Lecture notes: a small helical binder on a TfoX-like protein

The target is a TfoX-like protein from Camelimonas, and the sequence shown may be only one domain of it. Its relatives are best known for regulating DNA uptake in some bacteria. Nothing here comes from the bench: the structures and every effect on binding are a model's predictions.

Target sequence: MAWDPELERHIRAALDGLPWLGEKRMFGGLAWMVEGNMLCAAIKPGLMARVGKAAEAEMLALPGVGPMGAGARRMGGWVLAGEDAWRDGDVRQRLLSTAMAHVMALPPKQP

The starting binder is a minibinder of 63 residues, built from three helices joined by loops.

Starting design: SLKDQFIVLAFIFALENGLEPDEGESDEEFFERLLRRFVKYLKDNGWTDKEIEQAVKALREAA

Co-folded model of the target and the binder:
Amino acid sequence: MAWDPELERHIRAALDGLPWLGEKRMFGGLAWMVEGNMLCAAIKPGLMARVGKAAEAEMLALPGVGPMGAGARRMGGWVLAGEDAWRDGDVRQRLLSTAMAHVMALPPKQP
Amino acid sequence: SLKDQFIVLAFIFALENGLEPDEGESDEEFFERLLRRFVKYLKDNGWTDKEIEQAVKALREAA
Repeated sequence: MAWDPELERHIRAALDGLPWLGEKRMFGGLAWMVEGNMLCAAIKPGLMARVGKAAEAEMLALPGVGPMGAGARRMGGWVLAGEDAWRDGDVRQRLLSTAMAHVMALPPKQP
Repeated sequence: SLKDQFIVLAFIFALENGLEPDEGESDEEFFERLLRRFVKYLKDNGWTDKEIEQAVKALREAA
């Protein structure tokens, strides 16, 4: 199992009741989509959230929240919350609320 | 790990680009097409040959 099922339950609890959300699985990750734009995902390292470049610094200041990237390269606008962070209900709620506000403002992607 | 980071990057790439199997495409054929598209994306965005080699290795080990 690539992600923690407790994380999935927390995300579903926070997002349940939004029937227009898409769900996609690939590479052992589970993503929630808003009209083709990724909102967040449960992945092996934790909760990944698309908070946007404008909110990134504020989100990185939360305990246990770090940048997304690969090797020496950073992915601006994406943050990763490890287990301690996504188990913290306040941190999780701030991340998901910020990501929703950002992604809801993005233009829809066509299939 | 670096392997996990590349898997996550490919995950984002595939889903943000709406990649799905073509009609009649096997899972293996789809994976290879996704990998070719991902490698092109990395090249177009200035990733080094060494970085791309690491990404390809990570994805093939995850398959």

In the modelled complex, helix 1 lies over a patch of the target rich in methionine. The binder's F11 sits deepest in contact, against the target's M26, G29, A31, M38, A41 and M48. Around it, I12 reaches M38, M48, M75 and W78, while L15 meets K24, M26, M33 and M38. Near the start of the helix, Q5 and F6 lie by the target loop at G69 to G71. Charge matters at the edges: the binder's E16 pairs with the target's R50 and K109, E20 with K24, and E51 with R73. Helix 2 contributes F30 and L34, next to M26 and F27, and the loop residue W47 covers A70 and R73. In each trial below, the variant is compared with the baseline, meaning the best design so far. While reading, try to guess each outcome from the swap and the old contacts.

1. The first variant carries L2→M/A10→L/I12→L, all in helix 1. In the baseline, L2 only grazes the target's A70 and G71, A10 only brushes F27, and I12 lies against M38, M48, M75 and W78. The variant is predicted to destabilize the complex by a large margin, so the baseline stays. L10 now rests on F27, M2 finds no lasting partner, and L12 loses W78. Q5 also gives up its hydrogen bond to the backbone of G71. The lost W78 contact may contribute, but the contacts look too mild to explain so large a drop, and the swaps cannot be separated.

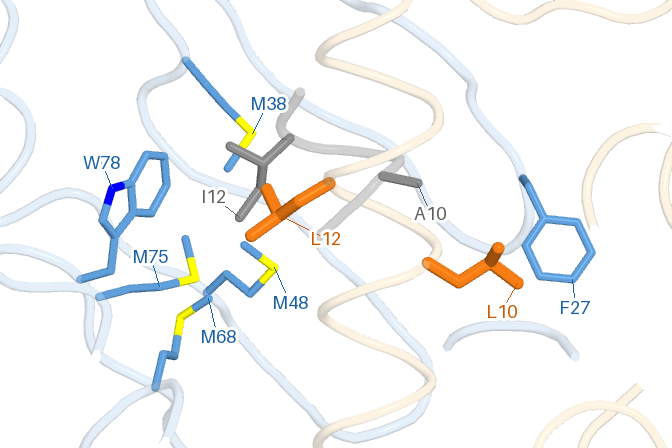
Close-up of I12→L and A10→L, with the old side chains in gray, the new ones in orange, and the target's F27, M38, M48, M68, M75 and W78 in blue. Only one of the repeated predictions is pictured each time, with dashes for its possible hydrogen bonds; some don't hold up in repeat predictions, and the text doesn't count them.

2. Next comes F30→Y, in helix 2, where F30 lies against the target's M26. This variant ranks lower than the baseline, which is kept. Y30 moves to F27, touching it and hydrogen-bonding to its backbone, while Q5 and F6 at the far end lose their contacts with A70 and G71. Tyrosine differs from phenylalanine by one polar hydroxyl, which is probably a poor match for the greasy surroundings of M26, even with a new hydrogen bond in hand.

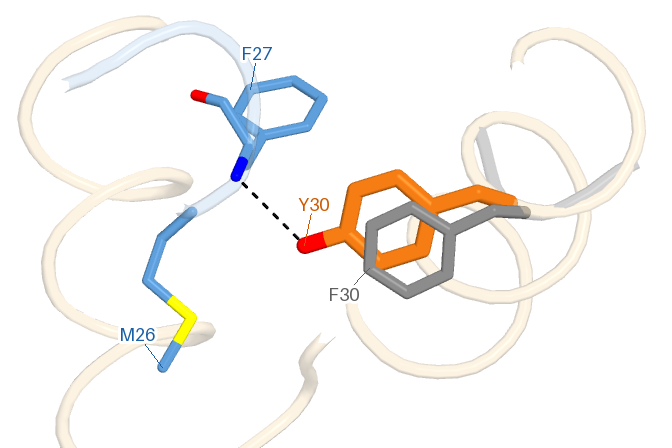
Close-up of F30→Y beside the target's M26 and F27, with the old binder laid onto the new pose.

3. This variant combines Q5→L/L15→M in helix 1 with L19→V in the loop that follows. Q5 touches G69 and A70 and hydrogen-bonds to the backbone of G71; L15 sits among K24, M26, M33 and M38; L19 just grazes M26. Together the swaps are predicted to destabilize the complex, and the baseline is unchanged. M15 keeps all its old neighbors and adds A31, and V19 behaves as L19 did. L5 touches G69 and M75 but has no polar group to bond with G71, which is a likely part of the cost, though the trial does not isolate it.

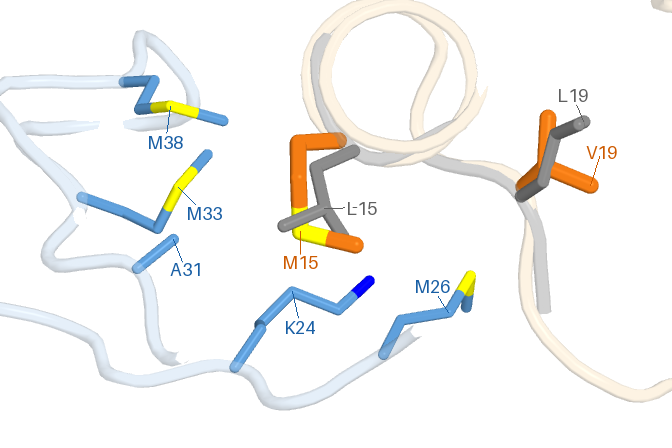
Close-up of L15→M and L19→V near the target's K24, M26, A31, M33 and M38.

4. Here the swaps are F11→A/G46→N/E51→K, spread over helix 1, a loop and helix 3. F11 fills the center of the methionine patch, G46 hydrogen-bonds to R73 through its own backbone, and E51 forms a salt bridge with R73. The variant ranks far lower, so the baseline carries on. The binder takes up a different pose, in which A11 merely grazes M26, M48 and M68, and neither N46 nor K51 holds a lasting contact. Alanine is much too small to fill the space of a phenylalanine, which probably hurts, but the shares of the three swaps remain unknown.

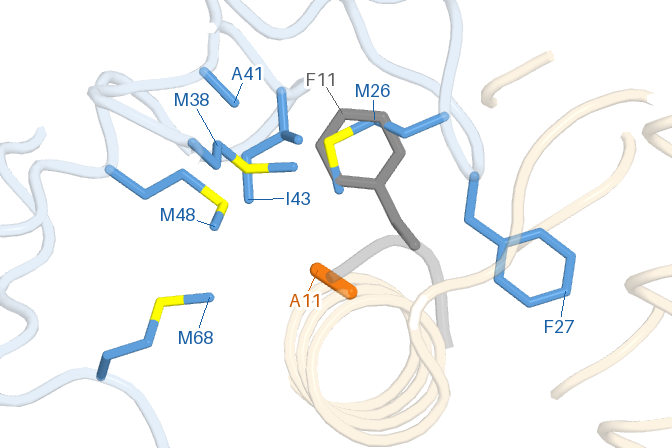
Close-up of F11→A with the target's M26, F27, M38, A41, I43, M48 and M68.

5. A single swap follows: W47→I, in the loop before helix 3, where W47 lies over the target's A70 and R73. Predicted binding falls sharply, and the baseline is retained. The model finds no placement of the variant that it trusts, so there are no new contacts to read. Isoleucine is smaller and lacks the flat aromatic face of tryptophan, so it likely covers this loop less well.

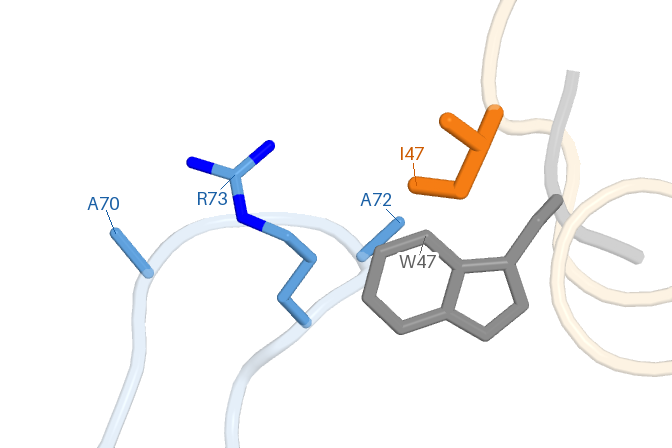
Close-up of W47→I near the target's A70, A72 and R73.

6. Now L2→I/E16→M in helix 1 are joined by L34→F in helix 2. L2 is a marginal contact near A70 and G71, and L34 rests on F27. E16 does much more: it forms salt bridges with R50 and K109, and hydrogen-bonds to the backbone of M38. The result is a much lower rank, and the baseline does not move. The predicted pose is too uncertain to interpret. Methionine has no charge to offer R50 and K109, a plausible reason for the loss, although L2→I and L34→F may share in it.

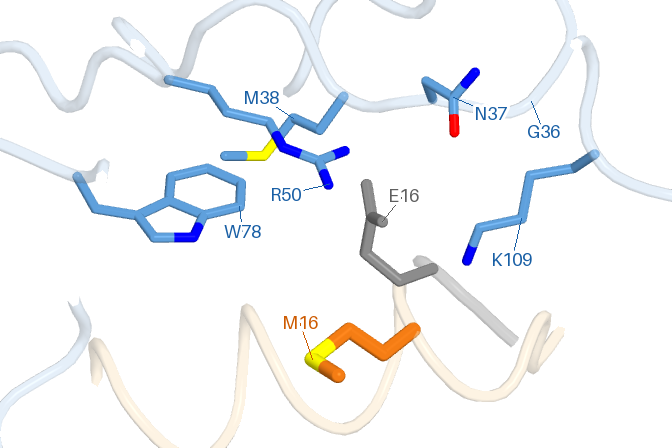
Close-up of E16→M with the target's G36, N37, M38, R50, W78 and K109.

7. The swap is L9→M, in helix 1, where L9 touches the target's M75. The variant is expected to bind less well than the baseline, which remains in place. M9 still rests on M75, and no other contact changes. The contacts therefore do not explain the drop.

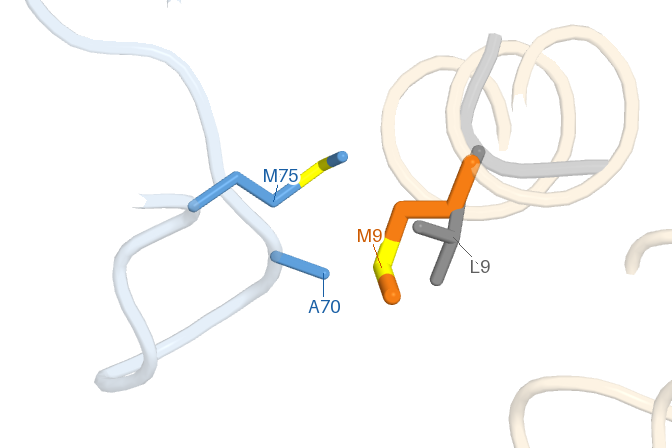
Close-up of L9→M beside the target's A70 and M75.

8. Three helix 1 swaps come together: I7→V/A10→F/F11→L. I7 lies on F27, A10 brushes the same residue, and F11 fills the methionine patch. This set ranks lower, leaving the baseline as it was. F10 gains a firm contact with F27, while V7 turns up against M1. L11 keeps only M26 from the long list that F11 had, and W47 loses A70. Leucine is smaller than phenylalanine and may leave the patch partly unfilled, but the trial cannot assign the blame.

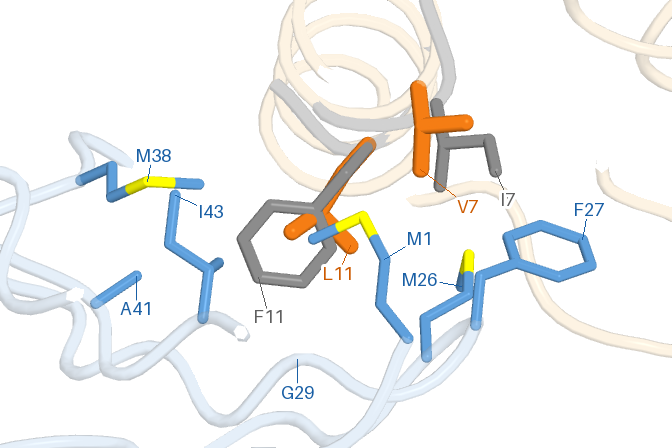
Close-up of F11→L and I7→V with the target's M1, M26, F27, G29, M38, A41 and I43.

9. The swap D4→E falls near the start of helix 1. D4 has no lasting contact with the target. The variant is predicted to stabilize the complex, and it becomes the new baseline. E4 now forms a salt bridge with the target's K44. Both residues carry a negative charge, but glutamate is longer by one carbon, which probably lets it reach the lysine.

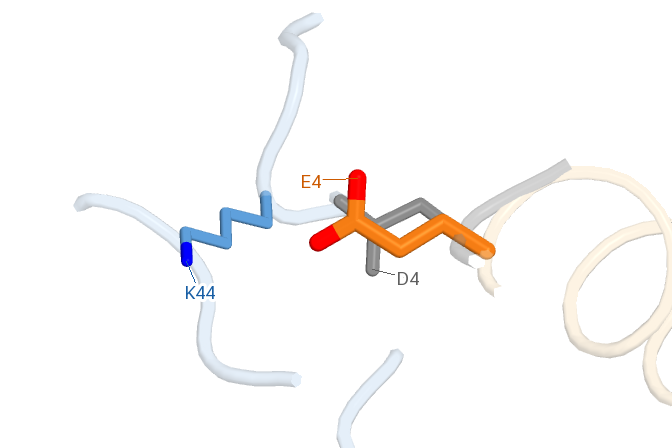
Close-up of D4→E and the target's K44.

10. On the new baseline, the variant F11→H/L15→V/E16→G changes neighbors along helix 1. F11 now also touches I43, besides its earlier partners; L15 sits among K24, M26, M33 and M38; E16 holds R50 and K109 and touches M38. The complex is predicted to be strongly destabilized, and the D4→E design stays the baseline. No trustworthy pose emerges. Glycine removes the whole side chain of E16, and with it the negative charge, which is one likely cause among the three swaps.

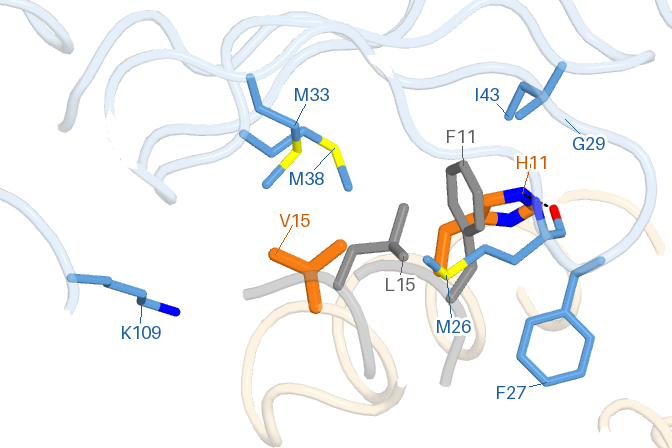
Close-up of F11→H and L15→V with the target's M26, F27, G29, M33, M38, I43 and K109.

11. F11→L is now tried alone. The old phenylalanine touches M26, G29, A31, M38, A41, I43 and M48. The variant ranks below the baseline, a plain loss rather than a collapse, and the baseline holds. L11 rests on F27, G29 and M38 but no longer reaches M26, A31, A41, I43 or M48. Because nothing else is changed, the loss belongs to this swap, and the smaller side chain is the likely reason.

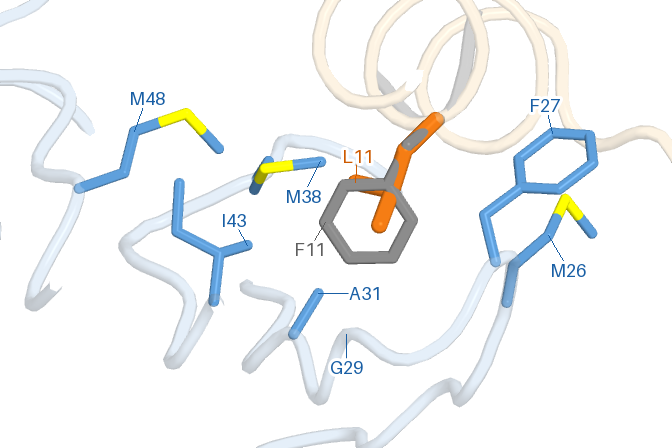
Close-up of F11→L with the target's M26, F27, G29, A31, M38, I43 and M48.

12. E16→Y is also a lone swap. E16 makes salt bridges with R50 and K109, hydrogen-bonds to the backbone of M38 and touches that residue's side chain. Predicted stability drops a long way, and the baseline survives. Again the model offers no pose worth reading. Tyrosine is bulky and uncharged, so it cannot replace the negative charge that faces R50 and K109, which probably accounts for much of the fall.

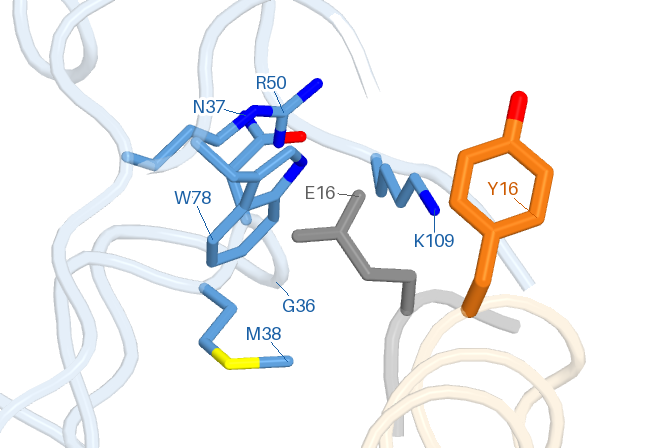
Close-up of E16→Y with the target's G36, N37, M38, R50, W78 and K109.

13. The swap T48→S lies in the loop beside W47, where T48 only skims the target's R73. The variant ranks level with the baseline, which is not replaced. S48 skims R73 in the same way. Serine keeps the hydroxyl and loses just a methyl group, so at such a light contact there is probably little to gain or lose.

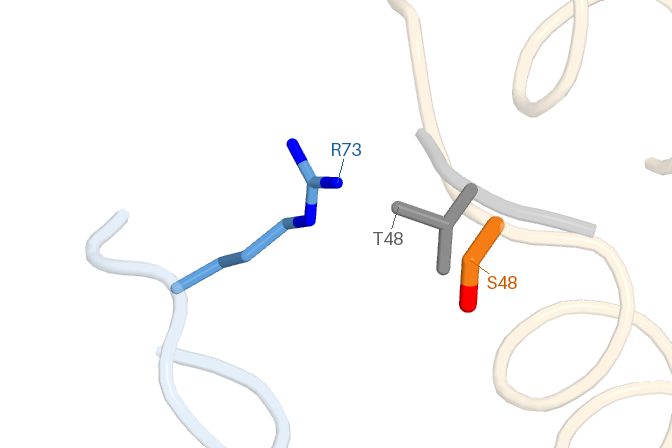
Close-up of T48→S next to the target's R73.

14. Three apolar residues of helix 1 change at once: I7→L/F11→M/I12→M. I7 lies on F27, F11 fills the patch, and I12 meets M38, M48, M75 and W78. The predicted effect is close to nil, so the baseline stays. L7 and M12 keep their predecessors' partners. M11 holds M26, G29 and M38 only, and L15 and F30 both let go of M26. Methionine is long, flexible and apolar, which may be why the patch accepts it here, though one swap could be masking another.

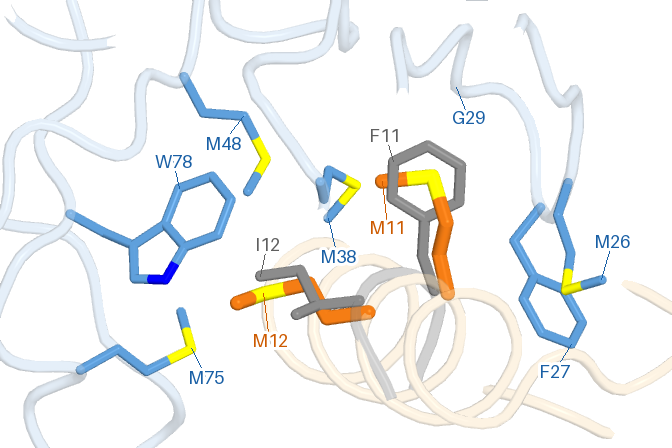
Close-up of F11→M and I12→M with the target's M26, F27, G29, M38, M48, M75 and W78.

15. The variant F11→T/L19→K/E20→K joins helix 1 to the following loop. F11 fills the patch, L19 grazes M26, and E20 forms a salt bridge with the target's K24. It ranks far below the baseline, which goes forward unaltered. The pose cannot be read with any confidence. Threonine is small and partly polar, a likely misfit for the methionine patch, but the added lysines may matter just as much.

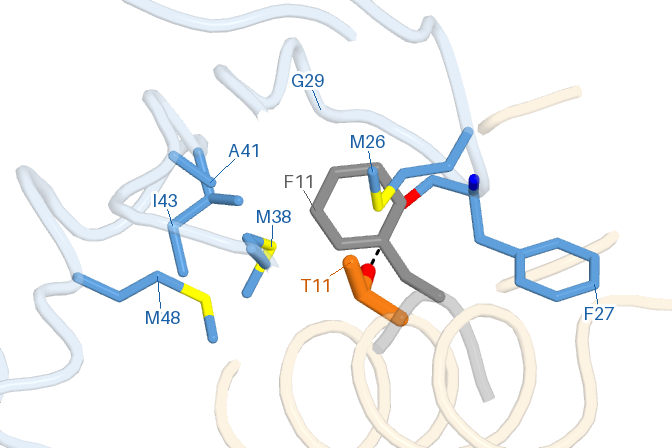
Close-up of F11→T with the target's M26, F27, G29, M38, A41, I43 and M48.

16. Here I12→Q/L15→I in helix 1 accompany F30→G in helix 2. I12 and L15 both belong to the apolar core of the interface, and F30 rests on M26. The trio is predicted to weaken the complex severely, and the baseline is kept. The pose shifts: Q12 bonds to the backbone of R73 and touches M75, I15 keeps M38 but swaps its other partners for M75, and G30 touches nothing lasting. E4 also loses K44. The new hydrogen bond probably does not repay the apolar contact given up, whichever swap costs most.

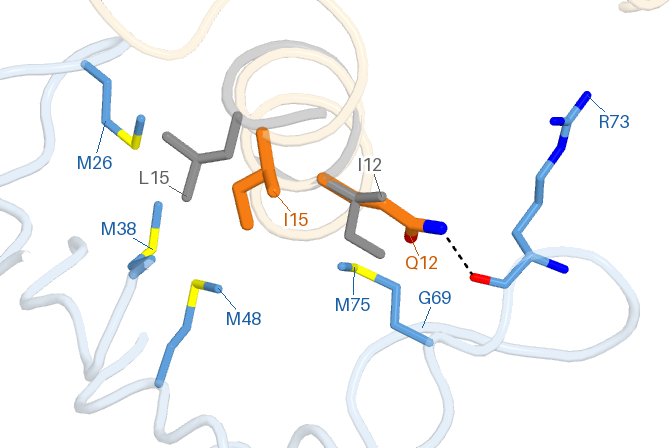
Close-up of L15→I and I12→Q with the target's M26, M38, M48, G69, R73 and M75, the old binder laid onto the new pose.

17. The swaps Q5→E/F6→Y/V8→T all fall in the first half of helix 1. Q5 touches G69 and A70 and hydrogen-bonds to the backbone of G71, F6 lies on A70, and V8 touches I43 and M48. The variant ranks higher than the baseline and replaces it. E5 and Y6 keep every contact of the residues they replace, and T8 trades I43 for M68 while holding M48. So little changes that the contacts do not explain the gain, and no single swap can claim it.

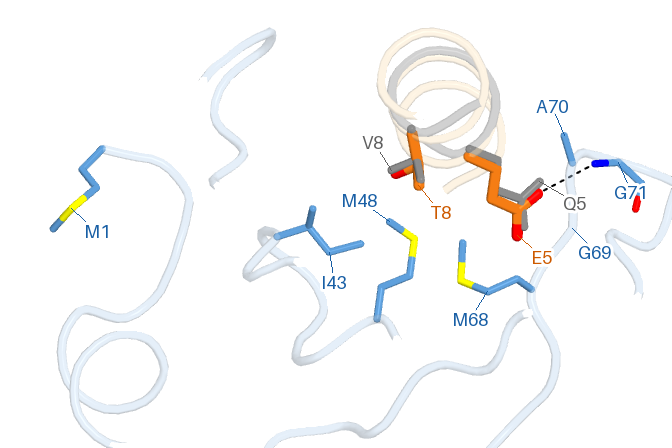
Close-up of Q5→E and V8→T with the target's M1, I43, M48, M68, G69, A70 and G71.

That last variant is the overall best. It differs from the starting design by D4→E/Q5→E/F6→Y/V8→T and is predicted to bind far better than it, in a pose the model holds with confidence.

Final design: SLKEEYITLAFIFALENGLEPDEGESDEEFFERLLRRFVKYLKDNGWTDKEIEQAVKALREAA

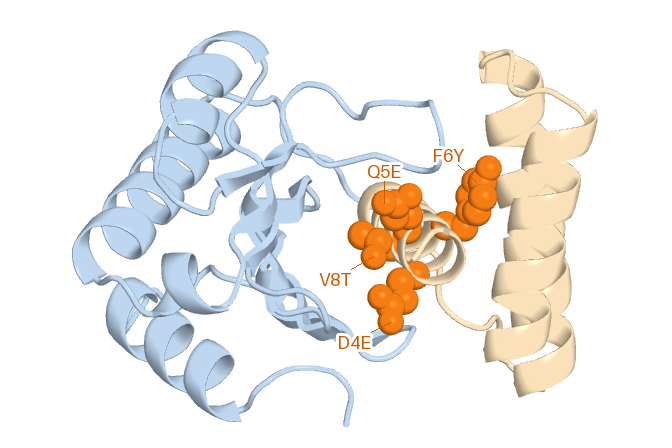
The whole final complex, with the target in pale blue, the binder in pale orange, and the side chains that differ from the start as orange spheres.

What does this target want from a binder? The predictions favor a helix with a large apolar face over the methionine patch and negative charges at its edges. Position 11 is central: phenylalanine serves best, leucine alone costs rank, and methionine passes in company with other swaps. Alanine, histidine and threonine appear only in sets that rank far lower. Position 12 also looks apolar, with methionine tolerated in a set, and leucine and glutamine found only in poor ones. At 15, every replacement of leucine arrives in a losing set, so keeping it is the cautious choice. At 9, leucine is favored over methionine for reasons the contacts do not show.

Glutamate at 16 is the clearest charged requirement, facing the target's R50 and K109; tyrosine alone is enough to spoil the prediction. Glutamate at 4 gains K44 where aspartate does not. The acids at 20 and 51 face K24 and R73, and lysine there appears only in poor sets, so reversing those charges is best avoided. At 5, the predictions favor a side chain that can hydrogen-bond to the backbone of G71, as glutamine and glutamate do. Tyrosine at 6 and threonine at 8 belong to the best design, but their separate worth is untested.

Away from helix 1, the predictions favor tryptophan at 47, over A70 and R73, and phenylalanine rather than tyrosine at 30, beside M26. Position 48 barely matters between threonine and serine. Above all, avoid shrinking the large apolar side chains or removing the acid at 16. Whether any of these designs truly binds remains to be measured.